# Tuning a minibinder against the LexA DNA-binding domain

The target is a LexA repressor DNA-binding domain-containing protein, possibly just one domain of it: MTKALLLTKKQLKVYDFINSHIDKERVPPTVREIAAHYKSVHSNVWRILRSLESSGYIKIHPAKPRGIEVLK

The starting design is an 81-residue minibinder: LSEAERKALLRAERRRQRRLMGEAFIRKVADFIAKNAGTLSARELARKIDLMDNENEYYLVFVDELFALLLGEDPAAADDQ

Structure prediction before any mutation:
Amino acid sequence: MTKALLLTKKQLKVYDFINSHIDKERVPPTVREIAAHYKSVHSNVWRILRSLESSGYIKIHPAKPRGIEVLK
Amino acid sequence: LSEAERKALLRAERRRQRRLMGEAFIRKVADFIAKNAGTLSARELARKIDLMDNENEYYLVFVDELFALLLGEDPAAADDQ
């Protein structure tokens, strides 16, 4: 059983976008940038990010600029 | 209470908790502006308010998670919006 099977397709897409953004821009994306990329409302993006944090894929530092940190 | 009545009460309490957090956030922002508008540029104020909003939104997710559990809803299913 792999942890990847516990994530929805949207969770995996957002995780991949975060990694790609870091690779290209050398900083993590903001929530606004993620929401704009997927044309999604902020509340949905926050739920996805919290799910990724709960699963141990990222850490969110809510008081820091660009406060998403990739853990896996 | 019936299942429908219990769920209605829980949804009302979720709304109340989210409202209280929004009111507290507005107060926090107003206080921040009152203390800093004479020394920070409009750009600096906006940037710091964005960070405060990110923090508020992060904690609102925990409220939604708690009430999803109490309502018997799958928090992960909300990702499909």
């Amino acid at each position: 059983m792999t942890k990847a099977l516990l994530l929805t397709k949207k969770q995996l897409k957002v995780y991949d976008f975060i990694n790609s953004h870091i690779d290209k821009e050398r900083v993590p994306p903001t929530v606004r940038e993620i929401a704009a990329h997927y044309k999604s409302v902020h509340s949905n993006v926050w739920r996805i990010l919290r799910s990724l944090e709960s699963s141990g894929y990222i850490k969110i530092h809510p008081a820091k600029p660009r406060g998403i940190e990739v853990l896996k | 209470l019936s299942e429908a009545e219990r769920k209605a009460l829980l949804r009302a309490e979720r709304r109340r908790q989210r409202r209280l957090m929004g009111e507290a956030f507005i107060r926090k922002v107003a206080d921040f502006i009152a203390k800093n508008a004479g020394t920070l540029s409009a750009r600096e104020l906006a940037r710091k308010i964005d960070l405060m909003d990110n923090e508020n939104e992060y904690y609102l997710v925990f409220v939604d998670e708690l009430f999803a559990l109490l309502l018997g809803e799958d928090p992960a299913a909300a990702d499909d919006q």

The site combines a helical face of the target, carrying W46, R47, R50 and E53, with strand residue I60 and the P62–P65 loop. The binder lays its second helix across it. Binder L51 and E55 meet the loop prolines, N54, E57, Y58 and V61 gather around target W46, and F62 and E65 lie against target R50. Salt bridges join binder D50 to target R32 and binder E65 to target R50, while the binder's tail reaches target K10.

The structures and binding effects here are all computed, so treat them as plausible estimates rather than measurements.

## The helix against W46 and the proline loop

In simulations of the complex, the Y58F variant is predicted to bind less favorably than the starting design. Binder Y58 sits among target W46, E53, I60 and P62 and hydrogen-bonds to that glutamate. Phenylalanine keeps the ring but lacks the hydroxyl, so the missing bond is the likely cost, although the variant has no reliable pose to confirm it.

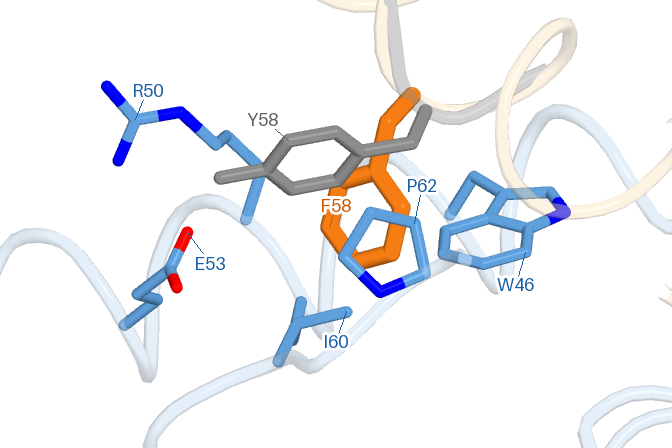
Y58F laid onto the earlier design's pose, with the old side chain in gray, the new one in orange, and target W46, R50, E53, I60 and P62 in blue. Each close-up shows one of several predicted models, with close polar atoms joined by dashes; the discussion ignores those that don't recur across predictions.

With E55D in place, predicted binding is much weaker than for the starting design. Binder E55 rests against target P62. Aspartate has the same charge but is one methylene shorter, which suggests that reach and packing surface matter here. Where it would sit is uncertain.

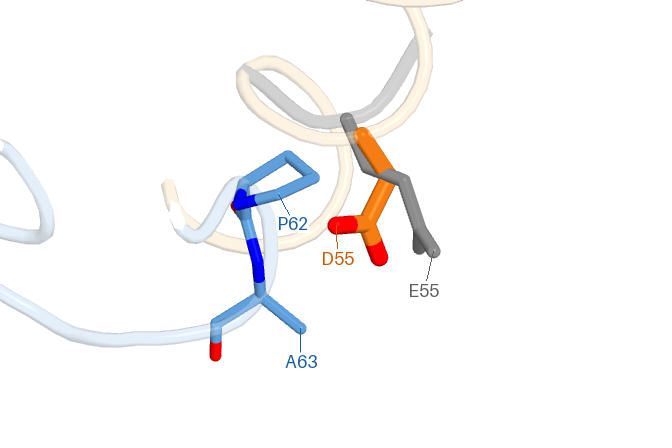
E55D laid onto the earlier pose, beside target P62 and A63.

Y58L in the binder produces far looser computed binding than the start. Leucine is hydrophobic, but it offers neither a hydroxyl for target E53 nor a flat ring for target W46 and P62. The model cannot place this variant reliably, so blaming those two losses is an inference.

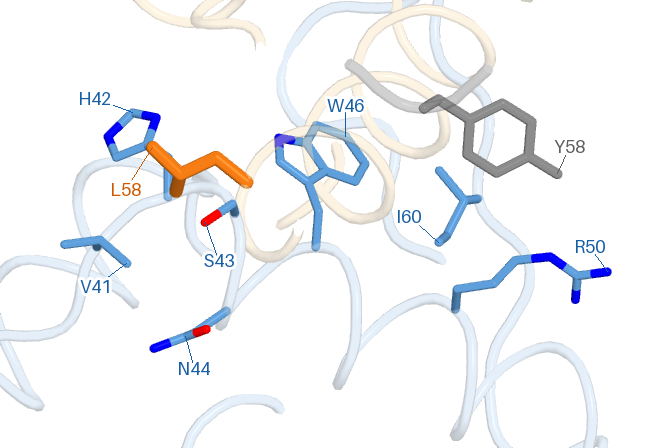
Y58L superimposed on the earlier pose, with target residues including H42, W46, R50 and I60.

The L51R variant is modelled to bind less favorably than the start. Binder L51 makes a nonpolar contact with target P65. No dependable pose emerges for arginine, but a charged group plausibly suits a proline ring less well, especially with target K64 next door.

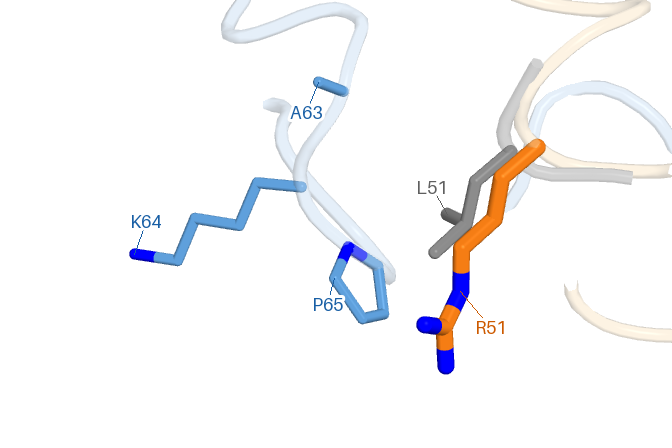
L51R beside target A63, K64 and P65.

With E55D+F62Y in place, binding is expected to be much weaker than for the start. The original residues touch target P62 and R50 respectively, and the new contacts are unresolved. E55D already does comparable damage alone, so this says little about tyrosine at binder position 62.

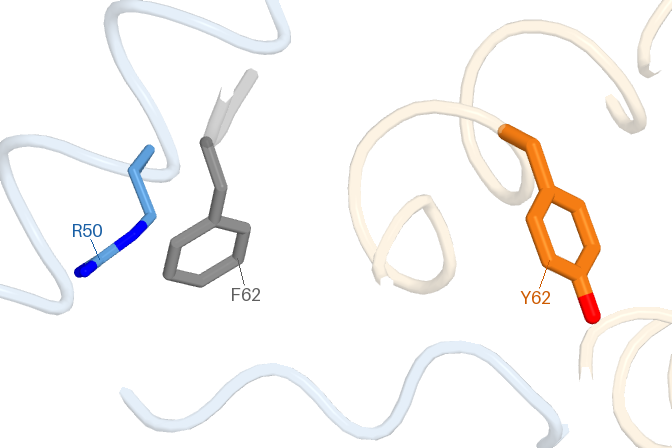
The F62Y replacement laid onto the earlier pose, next to target R50.

D50E+E55R produces looser predicted binding than the start. One replacement lengthens the acid that pairs with target R32, and the other reverses the charge beside target P62. Either could disturb the fit, and without a trustworthy pose or separate variants, their effects cannot be told apart.

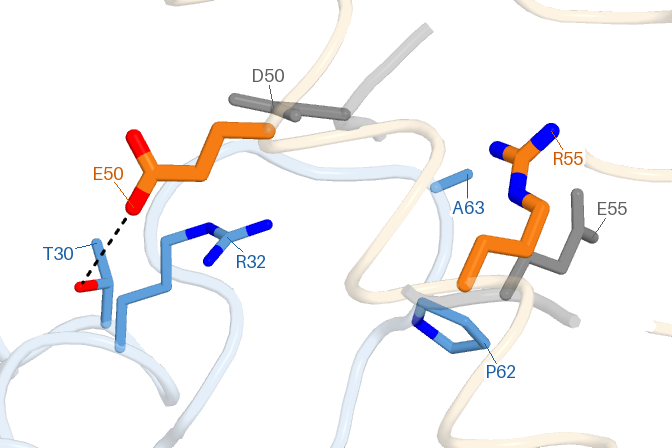
D50E+E55R with target T30, R32, P62 and A63.

## Around target R50 and along the helix

In simulations, the E65Q variant is predicted to bind less favorably than the starting design, which is still the best so far. Binder E65 lies along target R50 and forms a salt bridge with it. Glutamine is about the same size but neutral, which points to the charge as the useful feature, though the variant's placement is uncertain.

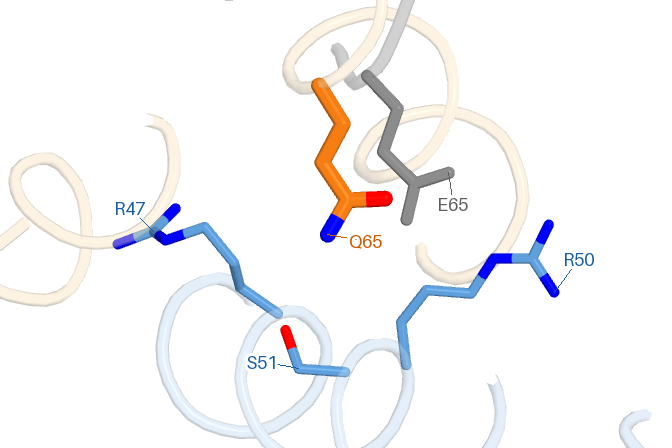
E65Q with target R47, R50 and S51.

With F62W+A78D in place, predicted binding is stronger than for the start, and both replacements carry forward. Binder W62 rests on target R50 as phenylalanine does, offering a broader aromatic face to the arginine. In the tail, D78 only grazes target R47, like the alanine before it, while binder Q81 gains contact with target K10. The larger ring could help, as could an extra acid near a basic surface, but neither is tested alone.

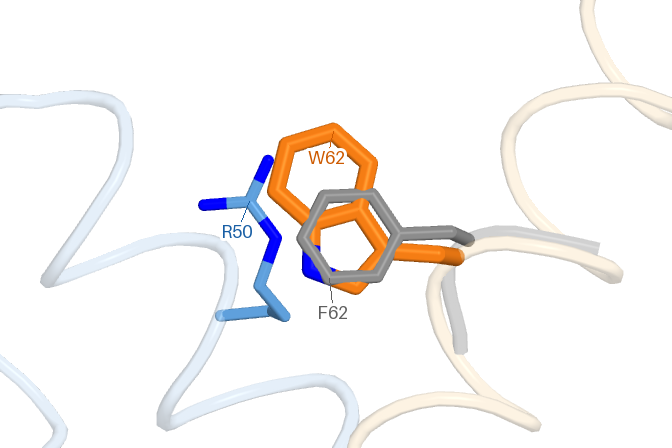
The F62W replacement beside target R50.

L51F+E65K, compared with this new best design, produces far looser modelled binding. It puts a bulky ring where leucine meets target P65, and a positive charge where glutamate pairs with target R50. The complex has no reliable pose. Losing the salt bridge would fit the E65Q result, but the phenylalanine may contribute too.

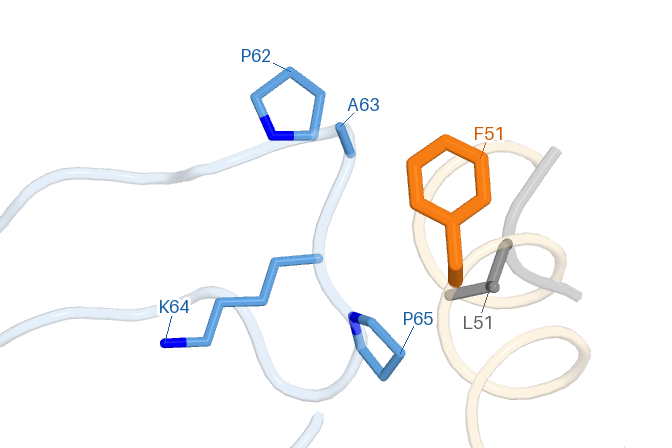
The L51F replacement beside target P62, A63, K64 and P65.

On the F62W+A78D background, the Y58F variant is computed to bind much less favorably than the best design so far. Here binder Y58 touches target W46, R50, I60 and P62 and still hydrogen-bonds to target E53. The phenylalanine cannot be placed with confidence, and the missing hydroxyl is again the natural suspect.

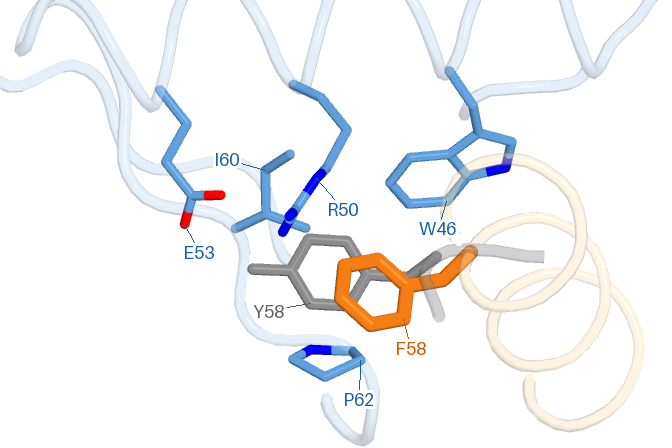
Y58F among target W46, R50, E53, I60 and P62.

With D53E+W62R in place, predicted binding is stronger than for the best design so far. Binder D53 has no steady target contact, whereas the longer glutamate just reaches target R32. Binder R62 stays against target R50, although that brings two positive charges together. Elsewhere, binder Y59 gains contact with target P62, and Q81 loses its packing against target K10. These contacts do not clearly explain the gain. The design carried forward now has E53, R62 and D78.

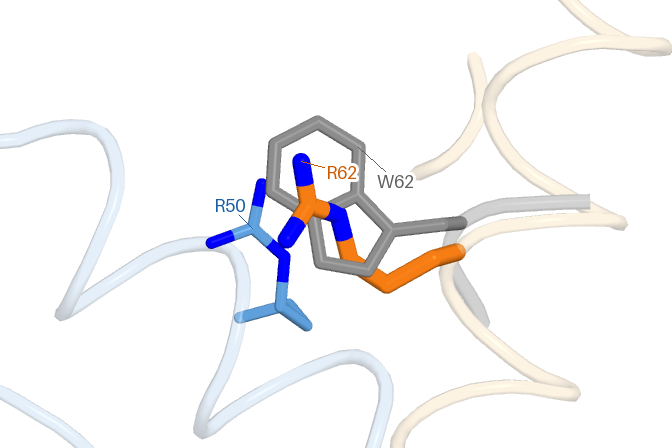
The W62R replacement next to target R50.

L51F+E53D in the binder produces far looser computed binding than that design. Shortening binder E53 presumably withdraws its charge from target R32, while phenylalanine changes the shape presented to target P65. The new arrangement is unresolved. Both variants containing L51F fare badly, but each includes a second replacement that could be responsible.

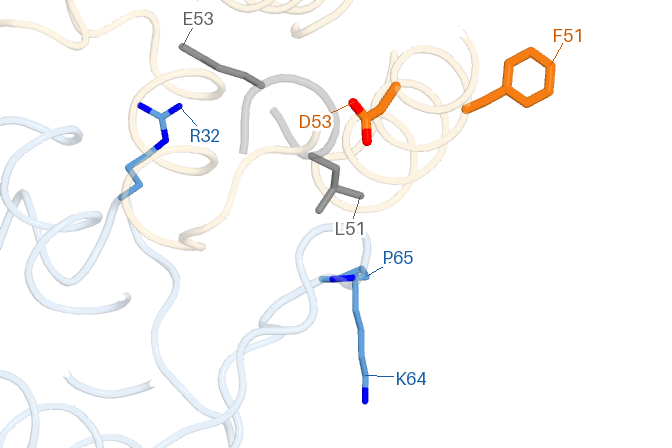
Binder L51F+E53D laid onto the earlier pose, with target R32, K64 and P65.

On the background with binder E53, R62 and D78, the Y58F variant is predicted to bind much less favorably than the best design so far. This time the pose is clear enough to read. The ring still touches target W46, R50, I60 and P62, but the hydrogen bond to target E53 is gone, and neighboring binder Y59 loses its contact with target P62. Since the ring keeps its partners, this is the best evidence that the hydroxyl itself matters, perhaps partly by holding the helix in position.

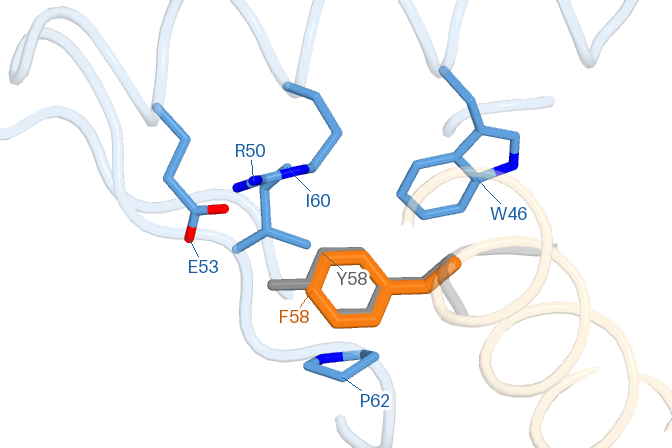
Y58F surrounded by target W46, R50, E53, I60 and P62.

With R62H+E65Q in place, modelled binding is much weaker than for the best design so far. Both new side chains touch target R50 and hydrogen-bond to it, and the close pairing of positive charges disappears. However, the salt bridge from binder E65 goes too. Farther along, binder Y58 gains packing against target E53, but E57 loses its hydrogen bonds to target H42 and W46, and Y59 leaves target P62. Neutral hydrogen bonds may be a poor substitute for the salt bridge, as E65Q alone suggests, though the histidine's share is unknown.

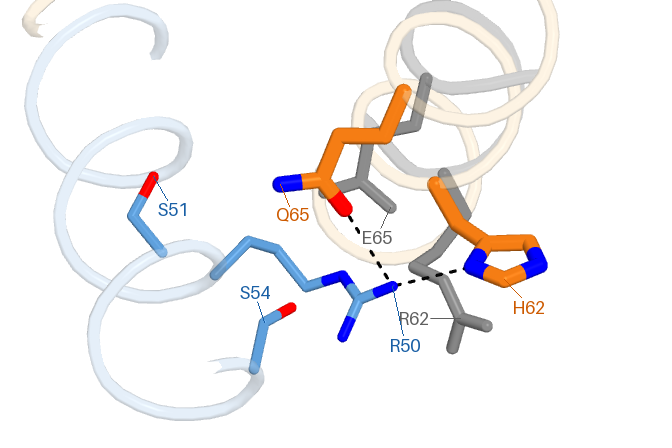
R62H+E65Q with target R50, S51 and S54.

## The binder's tail and the target's basic surface

R62N+Q81R produces far looser predicted binding than the best design so far. Asparagine has less reach than the arginine lying against target R50. In the tail, Q81 only brushes target K10, and an arginine there could be repelled by the lysine. Both explanations are tentative, because the replacements come together and yield no dependable pose.

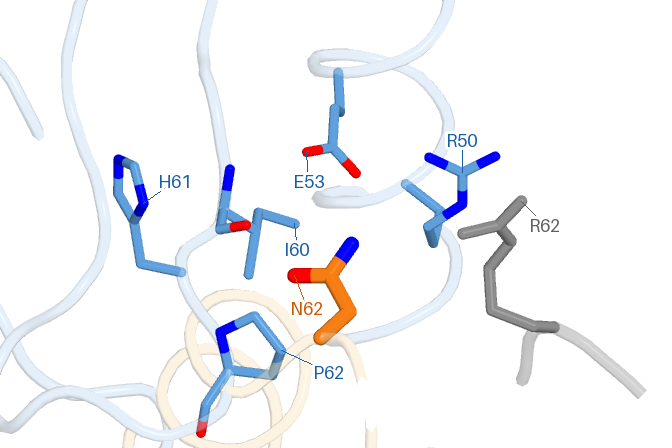
The R62N replacement laid onto the earlier pose, with target R50, E53, I60, H61 and P62.

In simulations, the P75F variant is predicted to bind more favorably than the best design so far, and it is kept. Binder P75, in the tail loop, makes only glancing contact with target R47, whereas phenylalanine lies against both R47 and R50. Aromatic rings suit arginine, which offers an aliphatic stem and a flat cationic head, so this added packing probably explains the gain. Removing proline may also free the loop to settle. Binder E65 gives up its packing against target R50 but keeps the salt bridge.

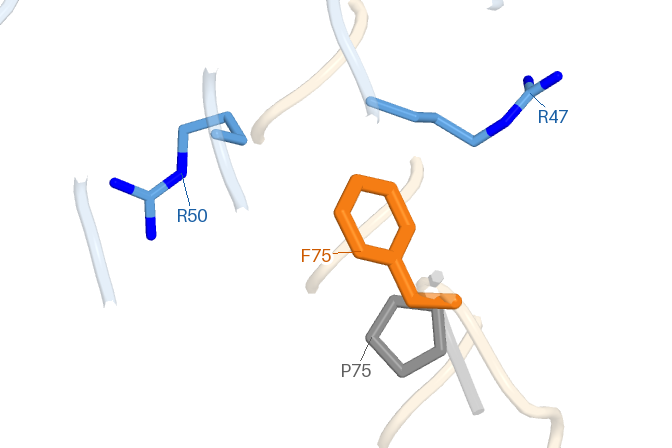
P75F beside target R47 and R50.

## The interface as a whole

The best design overall is D53E+F62R+P75F+A78D relative to the start: LSEAERKALLRAERRRQRRLMGEAFIRKVADFIAKNAGTLSARELARKIDLMENENEYYLVRVDELFALLLGEDFAADDDQ

It is predicted to bind far more favorably than the starting design, and its interface is modelled with confidence. In this complex, binder E53 joins D50 in forming salt bridges to target R32.

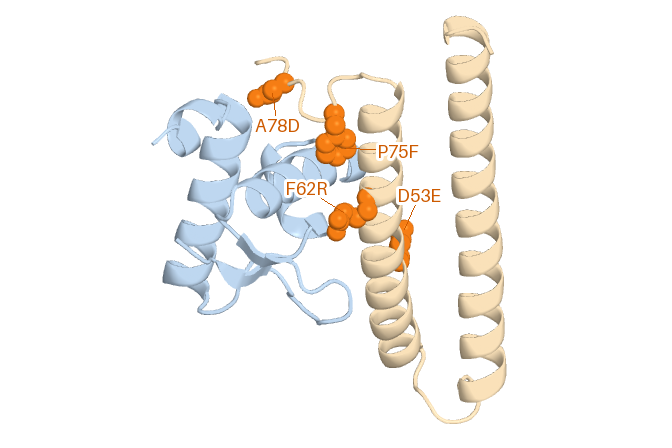
The whole final complex, with the target in pale blue, the binder in pale orange, and the side chains of D53E, F62R, P75F and A78D as orange spheres.

At the center of the site, the predictions favor tyrosine at binder position 58, with its ring among target W46, I60 and P62 and its hydroxyl bonded to target E53. Binder N54, E57 and V61 complete the packing around target W46, though no variant tests them.

Around the target's arginines, the predictions favor acids and aromatic packing: binder D50 and E53 facing R32, E65 facing R50, and F75 across R47 and R50. Of these, only E65 and F75 are supported by single replacements. Binder position 62 is less clear-cut. Tryptophan and arginine both appear in improved designs, hinting that a large side chain against target R50 is useful, but neither is isolated, and nor is D78.

Along the proline loop, the predictions favor keeping leucine at binder position 51 and the full length of glutamate at 55. They argue against putting arginine at 51, shortening E55, neutralizing E65 and, most consistently, removing the hydroxyl of Y58.